Scientist: The site on this MIP18 family-like domain-containing protein combines an exposed strand, hydrophobic side chains and scattered charges. A binder has to displace water there while giving the buried polar groups new partners. How does a nanobody manage that?

The target is: MAEEIQLIDALKQVIDPELMVNIVDLGLVYDIAQEEEGVVQVQMTLTSPACPAGPQIISQAKMALEGVEDVNEAKIELVMSPPWSPERMTDDARDQLGIF

The starting nanobody is: DVQLVESGGGLVQPGGSLRLSCAASGRTSSILGMGWFRQAPGKAREFVVAINYPGSIDDAVSLEGRFTISRDNAKNTVYLQINSLRPEDTAVYYCASRNLYLRNSVSLPERYDYWGQGTLVTVSS

In silico complex, binder last:
Amino acid sequence: MAEEIQLIDALKQVIDPELMVNIVDLGLVYDIAQEEEGVVQVQMTLTSPACPAGPQIISQAKMALEGVEDVNEAKIELVMSPPWSPERMTDDARDQLGIF
Amino acid sequence: DVQLVESGGGLVQPGGSLRLSCAASGRTSSILGMGWFRQAPGKAREFVVAINYPGSIDDAVSLEGRFTISRDNAKNTVYLQINSLRPEDTAVYYCASRNLYLRNSVSLPERYDYWGQGTLVTVSS
């Protein structure tokens, strides 16, 4: 199985093109699970339901995870509950965006 | 920033029951899971129970059946019910929260982002 830090670091490579902040620091990643046979499942959301970058973000997250050693397949599930909130951003992301 | 405050600890008799509370404040919308840990004198911090809610369905994991976790979403509070108390349950009980659910590591203290100050439970004969 891959180390959790490798999975998180891979997901940090995925940038939301609207905000130019990675999806982990934006708080878009809700759940990461490793299953048998090198399968990684991720539940994530978007900053809004109508985000036009959604398909690109999902595709990039899948590719980033599948580039990690011991990961054979990544399955990204988009979830809308609980809804995303700015409270979910890390302090680094909030500083980068100028949000208090 | 999430702040966690435990309450409900105290002195109880063996065989009794106790309910601990953990109230969360601050950026509570960021919380995707909460857990209870305990630390007896001279021992390492030990996982007791957790509840995780990345979707609409709560997913609870417990060390053993005497410990039950529940939550009240309207009040950002989780509860630990401890039944059939034994002297070995004497410990400081800590509430912890996590903003990312790492399903394979729910029992690991280092995977929790915020911690309360703890509440003492003493079980005496």

Colleague: Every structure and binding effect here is computed rather than measured. Numbering is sequential along each chain, with no antibody scheme. The binder's CDR3 loop runs along target Y30 to Q34 and reaches target E4. CDR1 meets target E87, R88 and D91, and CDR2 touches target D31. Each trial is compared with the best design so far, the reference, initially this nanobody.

Scientist: So if I introduce G26→F and S30→K, does binding go down?

Colleague: No, predicted binding holds steady, and neither mutation is kept. In CDR1, G26 only grazes target E87, and phenylalanine finds no lasting partner. Binder position 30 trades its backbone hydrogen bond to target R88 for contact with E87. Binder R27 loses its salt bridge to target D91, while binder S29 gains a hydrogen bond to target S85, so the changes may cancel.

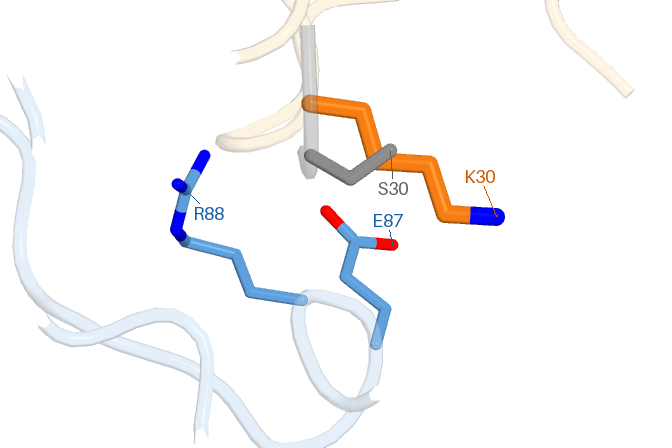
Binder S30→K beside target E87 and R88, with the old side chain gray, the new one orange and target residues blue. Only one of the repeated predictions is pictured each time, with dashes for its possible hydrogen bonds; a bond that most other predictions lack is treated as absent in the text.

Scientist: Judge the L32→E variant: does binding to the target drop?

Colleague: Yes, it is predicted to drop sharply. In CDR1, L32 rests against target Y30, P82 and R88, and the variant cannot be placed reliably. Burying a carboxylate against those rings probably costs more than the nearby arginine repays.

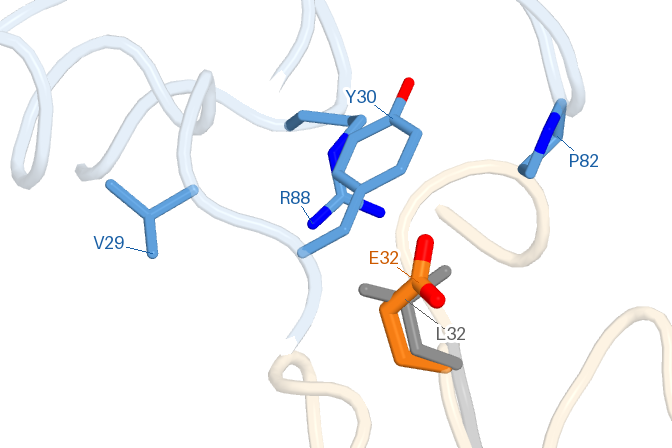
Binder L32→E, overlaid on the earlier design's pose, with target V29, Y30, P82 and R88.

Scientist: Good or bad for binding: L100→Y?

Colleague: Very bad, by prediction. In CDR3, L100 nestles among target I8, V29, Y30 and I32. With tyrosine, no dependable complex emerges, which suggests this hydrophobic patch cannot accommodate a long, rigid side chain.

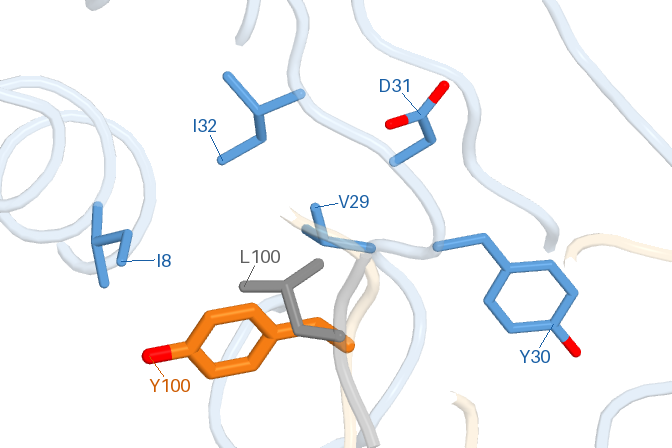
Binder L100→Y with target I8 and V29 to I32.

Scientist: If I introduce R103→N, does binding go down?

Colleague: Yes, predicted binding falls steeply. In CDR3, R103 forms a salt bridge with target D31, pairs its backbone with target I32 and lies against A33. The variant's placement is uncertain, but a short, neutral asparagine plausibly lacks the necessary reach and charge.

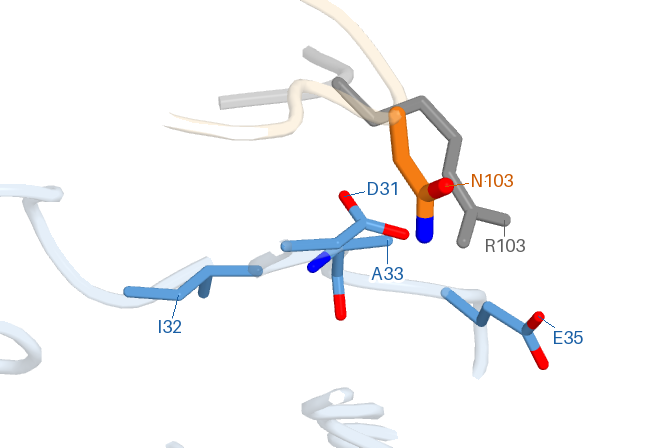
Binder R103→N, overlaid on the earlier design's pose, with target D31, I32, A33 and E35.

Scientist: Judge L100→W: does binding drop?

Colleague: Yes, computed binding drops heavily, and the starting design remains the reference. Leucine's fit against target I8, V29, Y30 and I32 again gives way to an uncertain complex. Tryptophan is hydrophobic too, so size or shape is the likely problem with both aromatics.

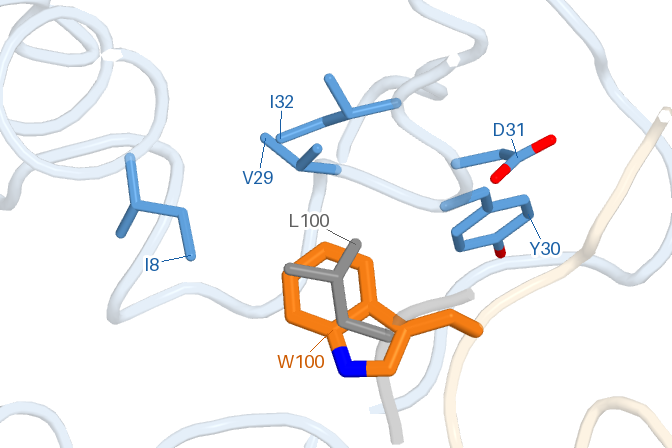
Binder L100→W with target I8 and V29 to I32.

Scientist: Good or bad for binding: S30→R with P54→Y?

Colleague: Good, with a large predicted gain, and this becomes the reference. Binder position 30 leaves target R88 and hydrogen-bonds to the backbone of E87, despite approaching the target's positive R94. In CDR2, proline's contact with target D31 is replaced by tyrosine lying against target Q43 and V79 and bonding to the S81 backbone. Binder Y53 also engages target S81 and P82. The wider footprint may explain the gain, but this trial cannot divide the credit.

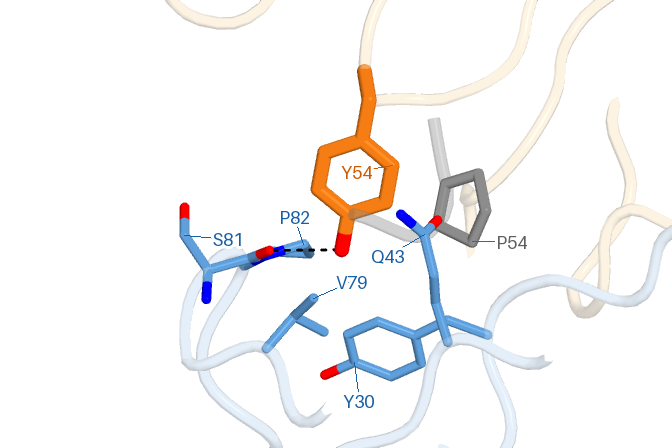
Binder P54→Y, with the old binder overlaid on the new pose, near target Y30, Q43, V79, S81 and P82.

Scientist: So if I now introduce R30→S, does binding go down?

Colleague: Yes, predicted binding drops, so arginine stays. Serine recovers the backbone hydrogen bond to target R88 but gives up arginine's bond to the E87 backbone, and binder Y54 loses touch with target V79. This reversal indicates that arginine contributes, at least alongside Y54.

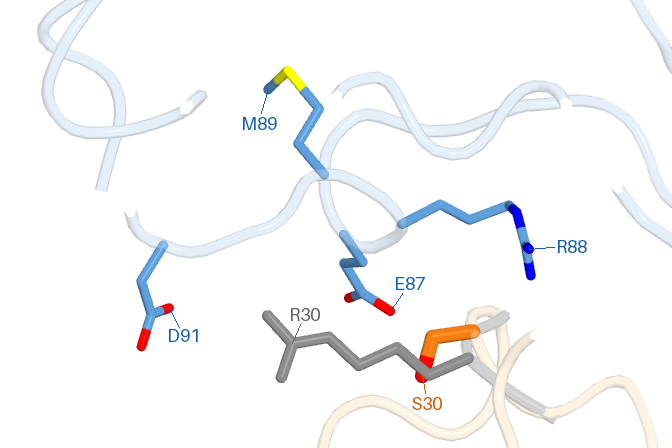
Binder R30→S with target E87, R88, M89 and D91.

Scientist: Judge the L32→A variant: does binding drop?

Colleague: Yes, it drops in the prediction. Alanine still touches target Y30 but cannot reach P82 or R88, and binder Y53 and N104 lose hydrogen bonds. Together with the glutamate result, this suggests the position needs nonpolar bulk.

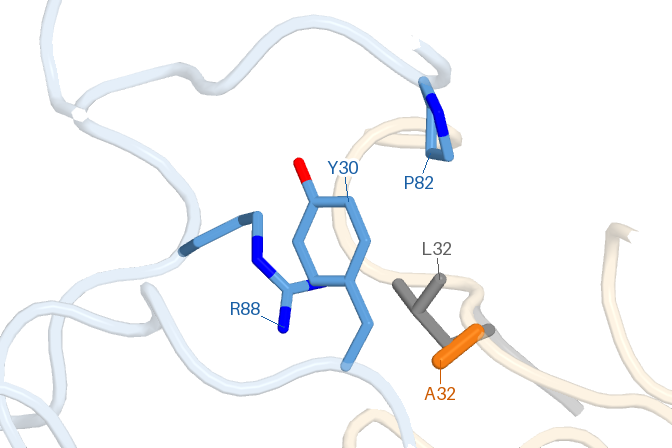
Binder L32→A with target Y30, P82 and R88.

Scientist: Good or bad for binding: L102→F?

Colleague: Good, by prediction, and the mutation joins the reference. This CDR3 residue keeps its contacts with target E4 and I32 and adds target L7. The larger ring probably fills the space between the target's helix and strand more completely.

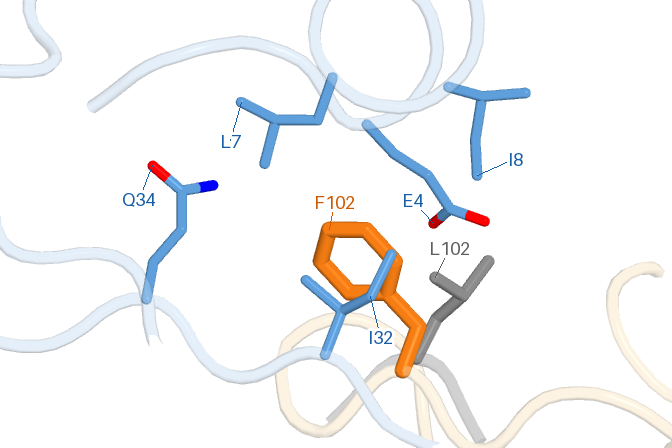
Binder L102→F with target E4, L7, I8, I32 and Q34.

Scientist: If I introduce F102→R, does binding go down?

Colleague: Yes, modelled binding drops. Arginine still touches target E4 and I32, and even forms a salt bridge with E4, but loses target L7. Charges must shed water to pair, so the bridge may not repay the lost hydrophobic contact.

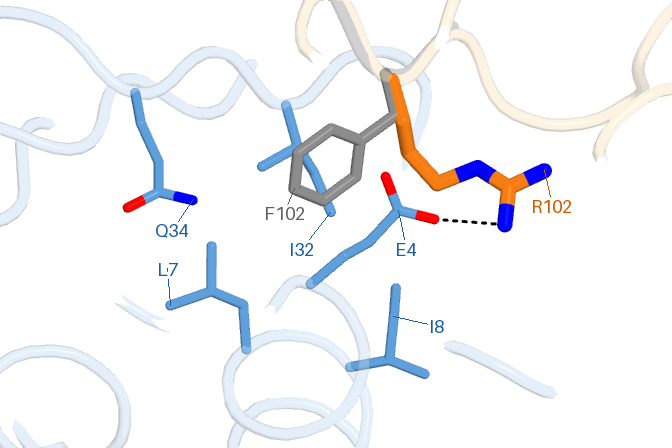
Binder F102→R with target E4, L7, I8, I32 and Q34.

Scientist: Judge S29→T: does binding drop?

Colleague: No, it is predicted to hold steady, and serine stays. Threonine keeps this CDR1 position's backbone hydrogen bond to target R88, touches target S85 and hydrogen-bonds to E87. The added contacts bring no clear benefit.

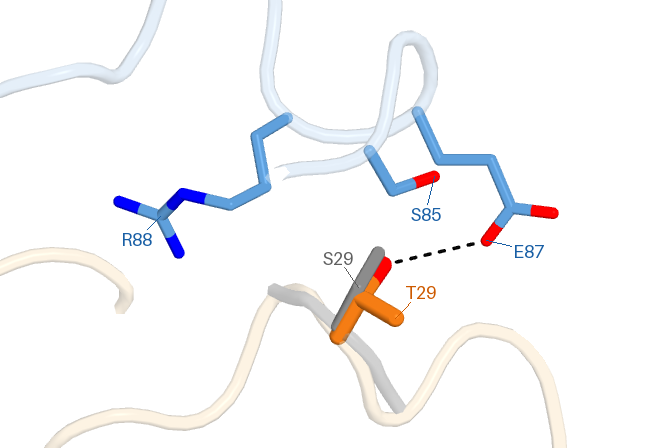
Binder S29→T with target S85, E87 and R88.

Scientist: Good or bad for binding: Y101→K with F102→H?

Colleague: Very bad, by prediction. In CDR3, Y101 pairs its backbone with target Y30 and I32; lysine keeps only the Y30 pairing, though it bonds to target Q43. Histidine exchanges phenylalanine's packing against target E4, L7 and I32 for a backbone hydrogen bond to D31. The loop seems less well seated, but this trial alone cannot blame either mutation.

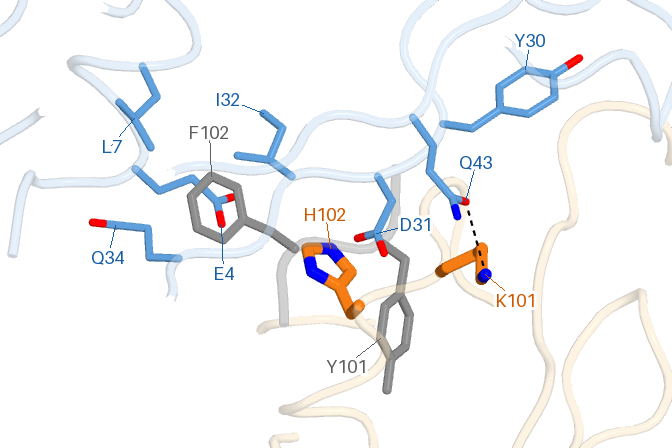
Binder Y101→K and F102→H with target E4, L7, Y30 to I32, Q34 and Q43.

Scientist: If I introduce R103→I, does binding go down?

Colleague: Yes, predicted binding plunges. In this reference, R103 pairs with the backbone of target I32 and touches A33, while the variant has no trustworthy placement. The salt bridge to target D31 is absent from this reference's model, so arginine's length and flexibility may matter as well as its charge.

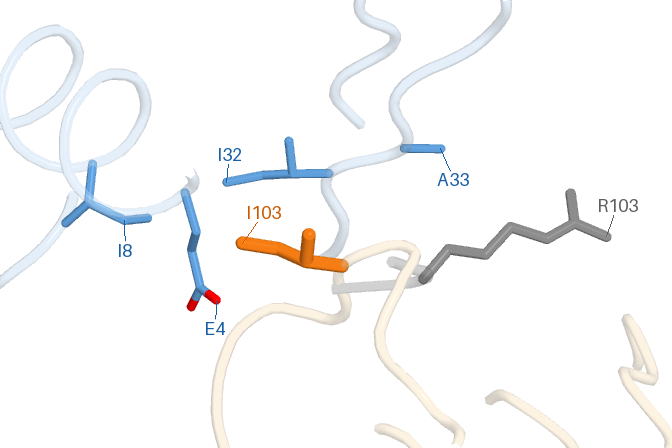
Binder R103→I with target E4, I8, I32 and A33.

Scientist: Judge Y101→K alone: does binding drop?

Colleague: No, predicted binding climbs, and this becomes the reference. Like tyrosine, lysine pairs its backbone with target Y30 and I32 and lies against D31. Those unchanged contacts do not explain the gain, though a positive charge near D31 may help, as may binder Y54 settling against target S81 and P82. The earlier pair's loss now points to F102→H, at least when lysine is present.

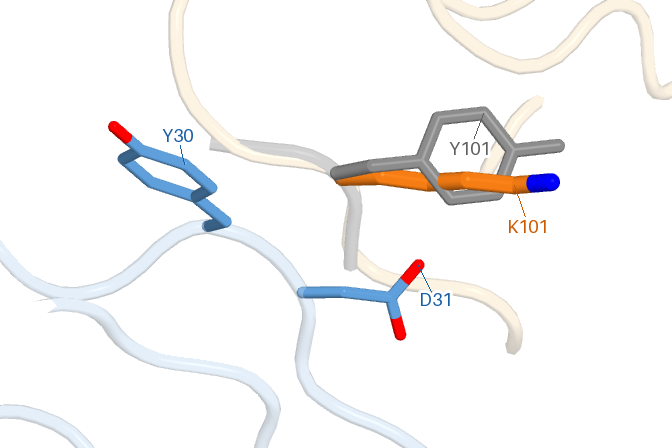
Binder Y101→K with target Y30 and D31.

Scientist: Good or bad for binding: Y53→S with R103→H?

Colleague: Bad, with a large predicted loss. In CDR2, serine still touches target P82 but lacks tyrosine's hydrogen bond to S81. Histidine keeps the contacts with target I32 and A33 but loses the D31 salt bridge that arginine makes in this reference. Earlier trials make position 103 a suspect, although the two effects are not separated.

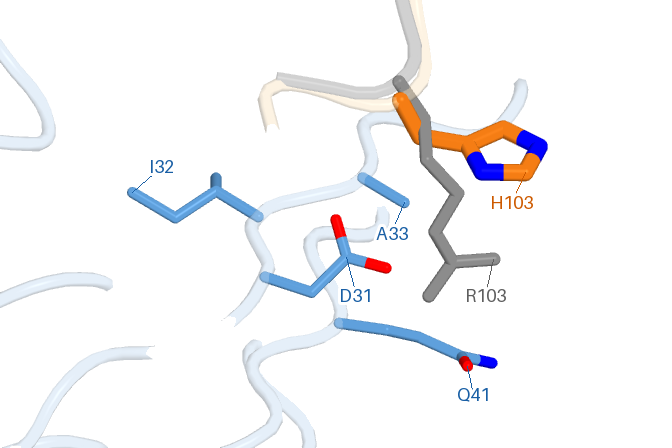
Binder R103→H with target D31, I32, A33 and Q41.

Scientist: So if I introduce Y53→F, does binding go down?

Colleague: No, computed binding holds steady, and tyrosine stays. Phenylalanine loses the hydrogen bond to target S81 while still resting on P82, so the hydroxyl appears dispensable.

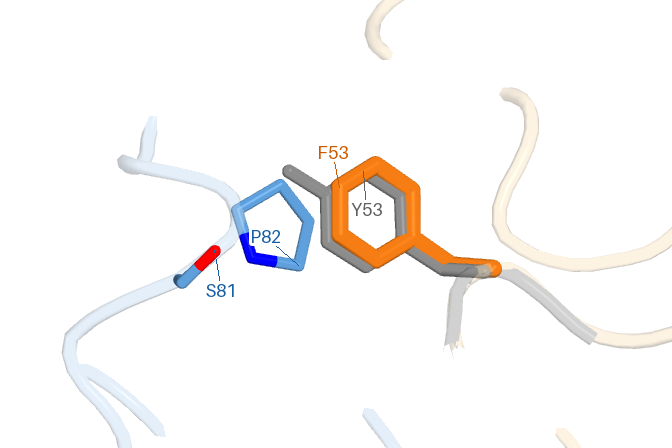
Binder Y53→F with target S81 and P82.

Scientist: Judge the S105→Y variant: does binding drop?

Colleague: Yes, it is predicted to drop sharply. In CDR3, S105 hydrogen-bonds to target E4, whereas tyrosine merely brushes target M1. The ring probably carries its hydroxyl too far out and may be hard to accommodate.

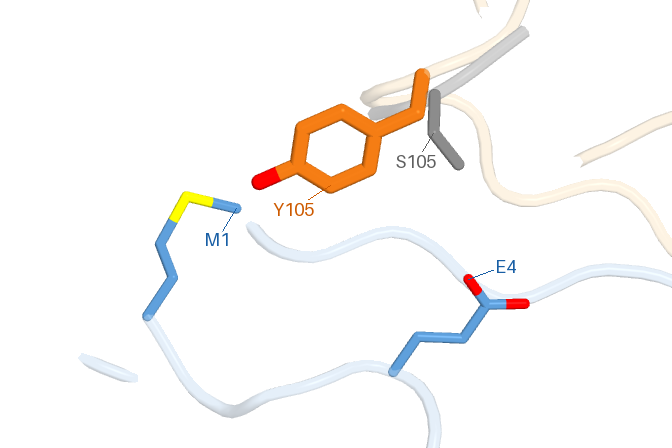
Binder S105→Y with target M1 and E4.

Scientist: Which design comes out best overall?

Colleague: The one carrying S30→R, P54→Y, Y101→K and L102→F. It is predicted to bind far better than the start, with a confidently modelled interface.

Its sequence is: DVQLVESGGGLVQPGGSLRLSCAASGRTSRILGMGWFRQAPGKAREFVVAINYYGSIDDAVSLEGRFTISRDNAKNTVYLQINSLRPEDTAVYYCASRNLKFRNSVSLPERYDYWGQGTLVTVSS

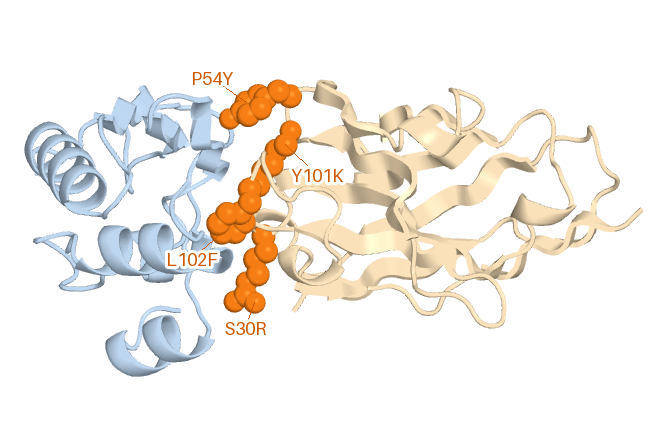
The whole final complex, with the target pale blue, the binder pale orange and side chains that differ from the start as orange spheres.

Scientist: What does this target want from a binder?

Colleague: The predictions favor a CDR3 that pairs its backbone with target Y30 and I32 and alternates hydrophobic and positive side chains. Binder L100 and F102 cover the nonpolar surface around target I32, while binder K101 and R103 lie by the acidic target D31. Size preferences are local: an aromatic ring suits binder position 102, while 100 favors leucine, and 105 a small serine that bonds to target E4.

In the other binder loops, they favor leucine at 32 against target Y30 and P82, and arginine at 30, which in the final model reaches the target's E87 and M89 backbone and forms a salt bridge with D91. Aromatic residues at binder 53 and 54 meet target S81 and P82, although neither ring's contribution is isolated.

They argue against shrinking binder position 32 or making it acidic, large aromatics at 100 or 105, arginine or histidine at 102, and replacing R103. An extra hydrogen bond or salt bridge does not by itself promise better predicted binding, especially when it costs hydrophobic packing.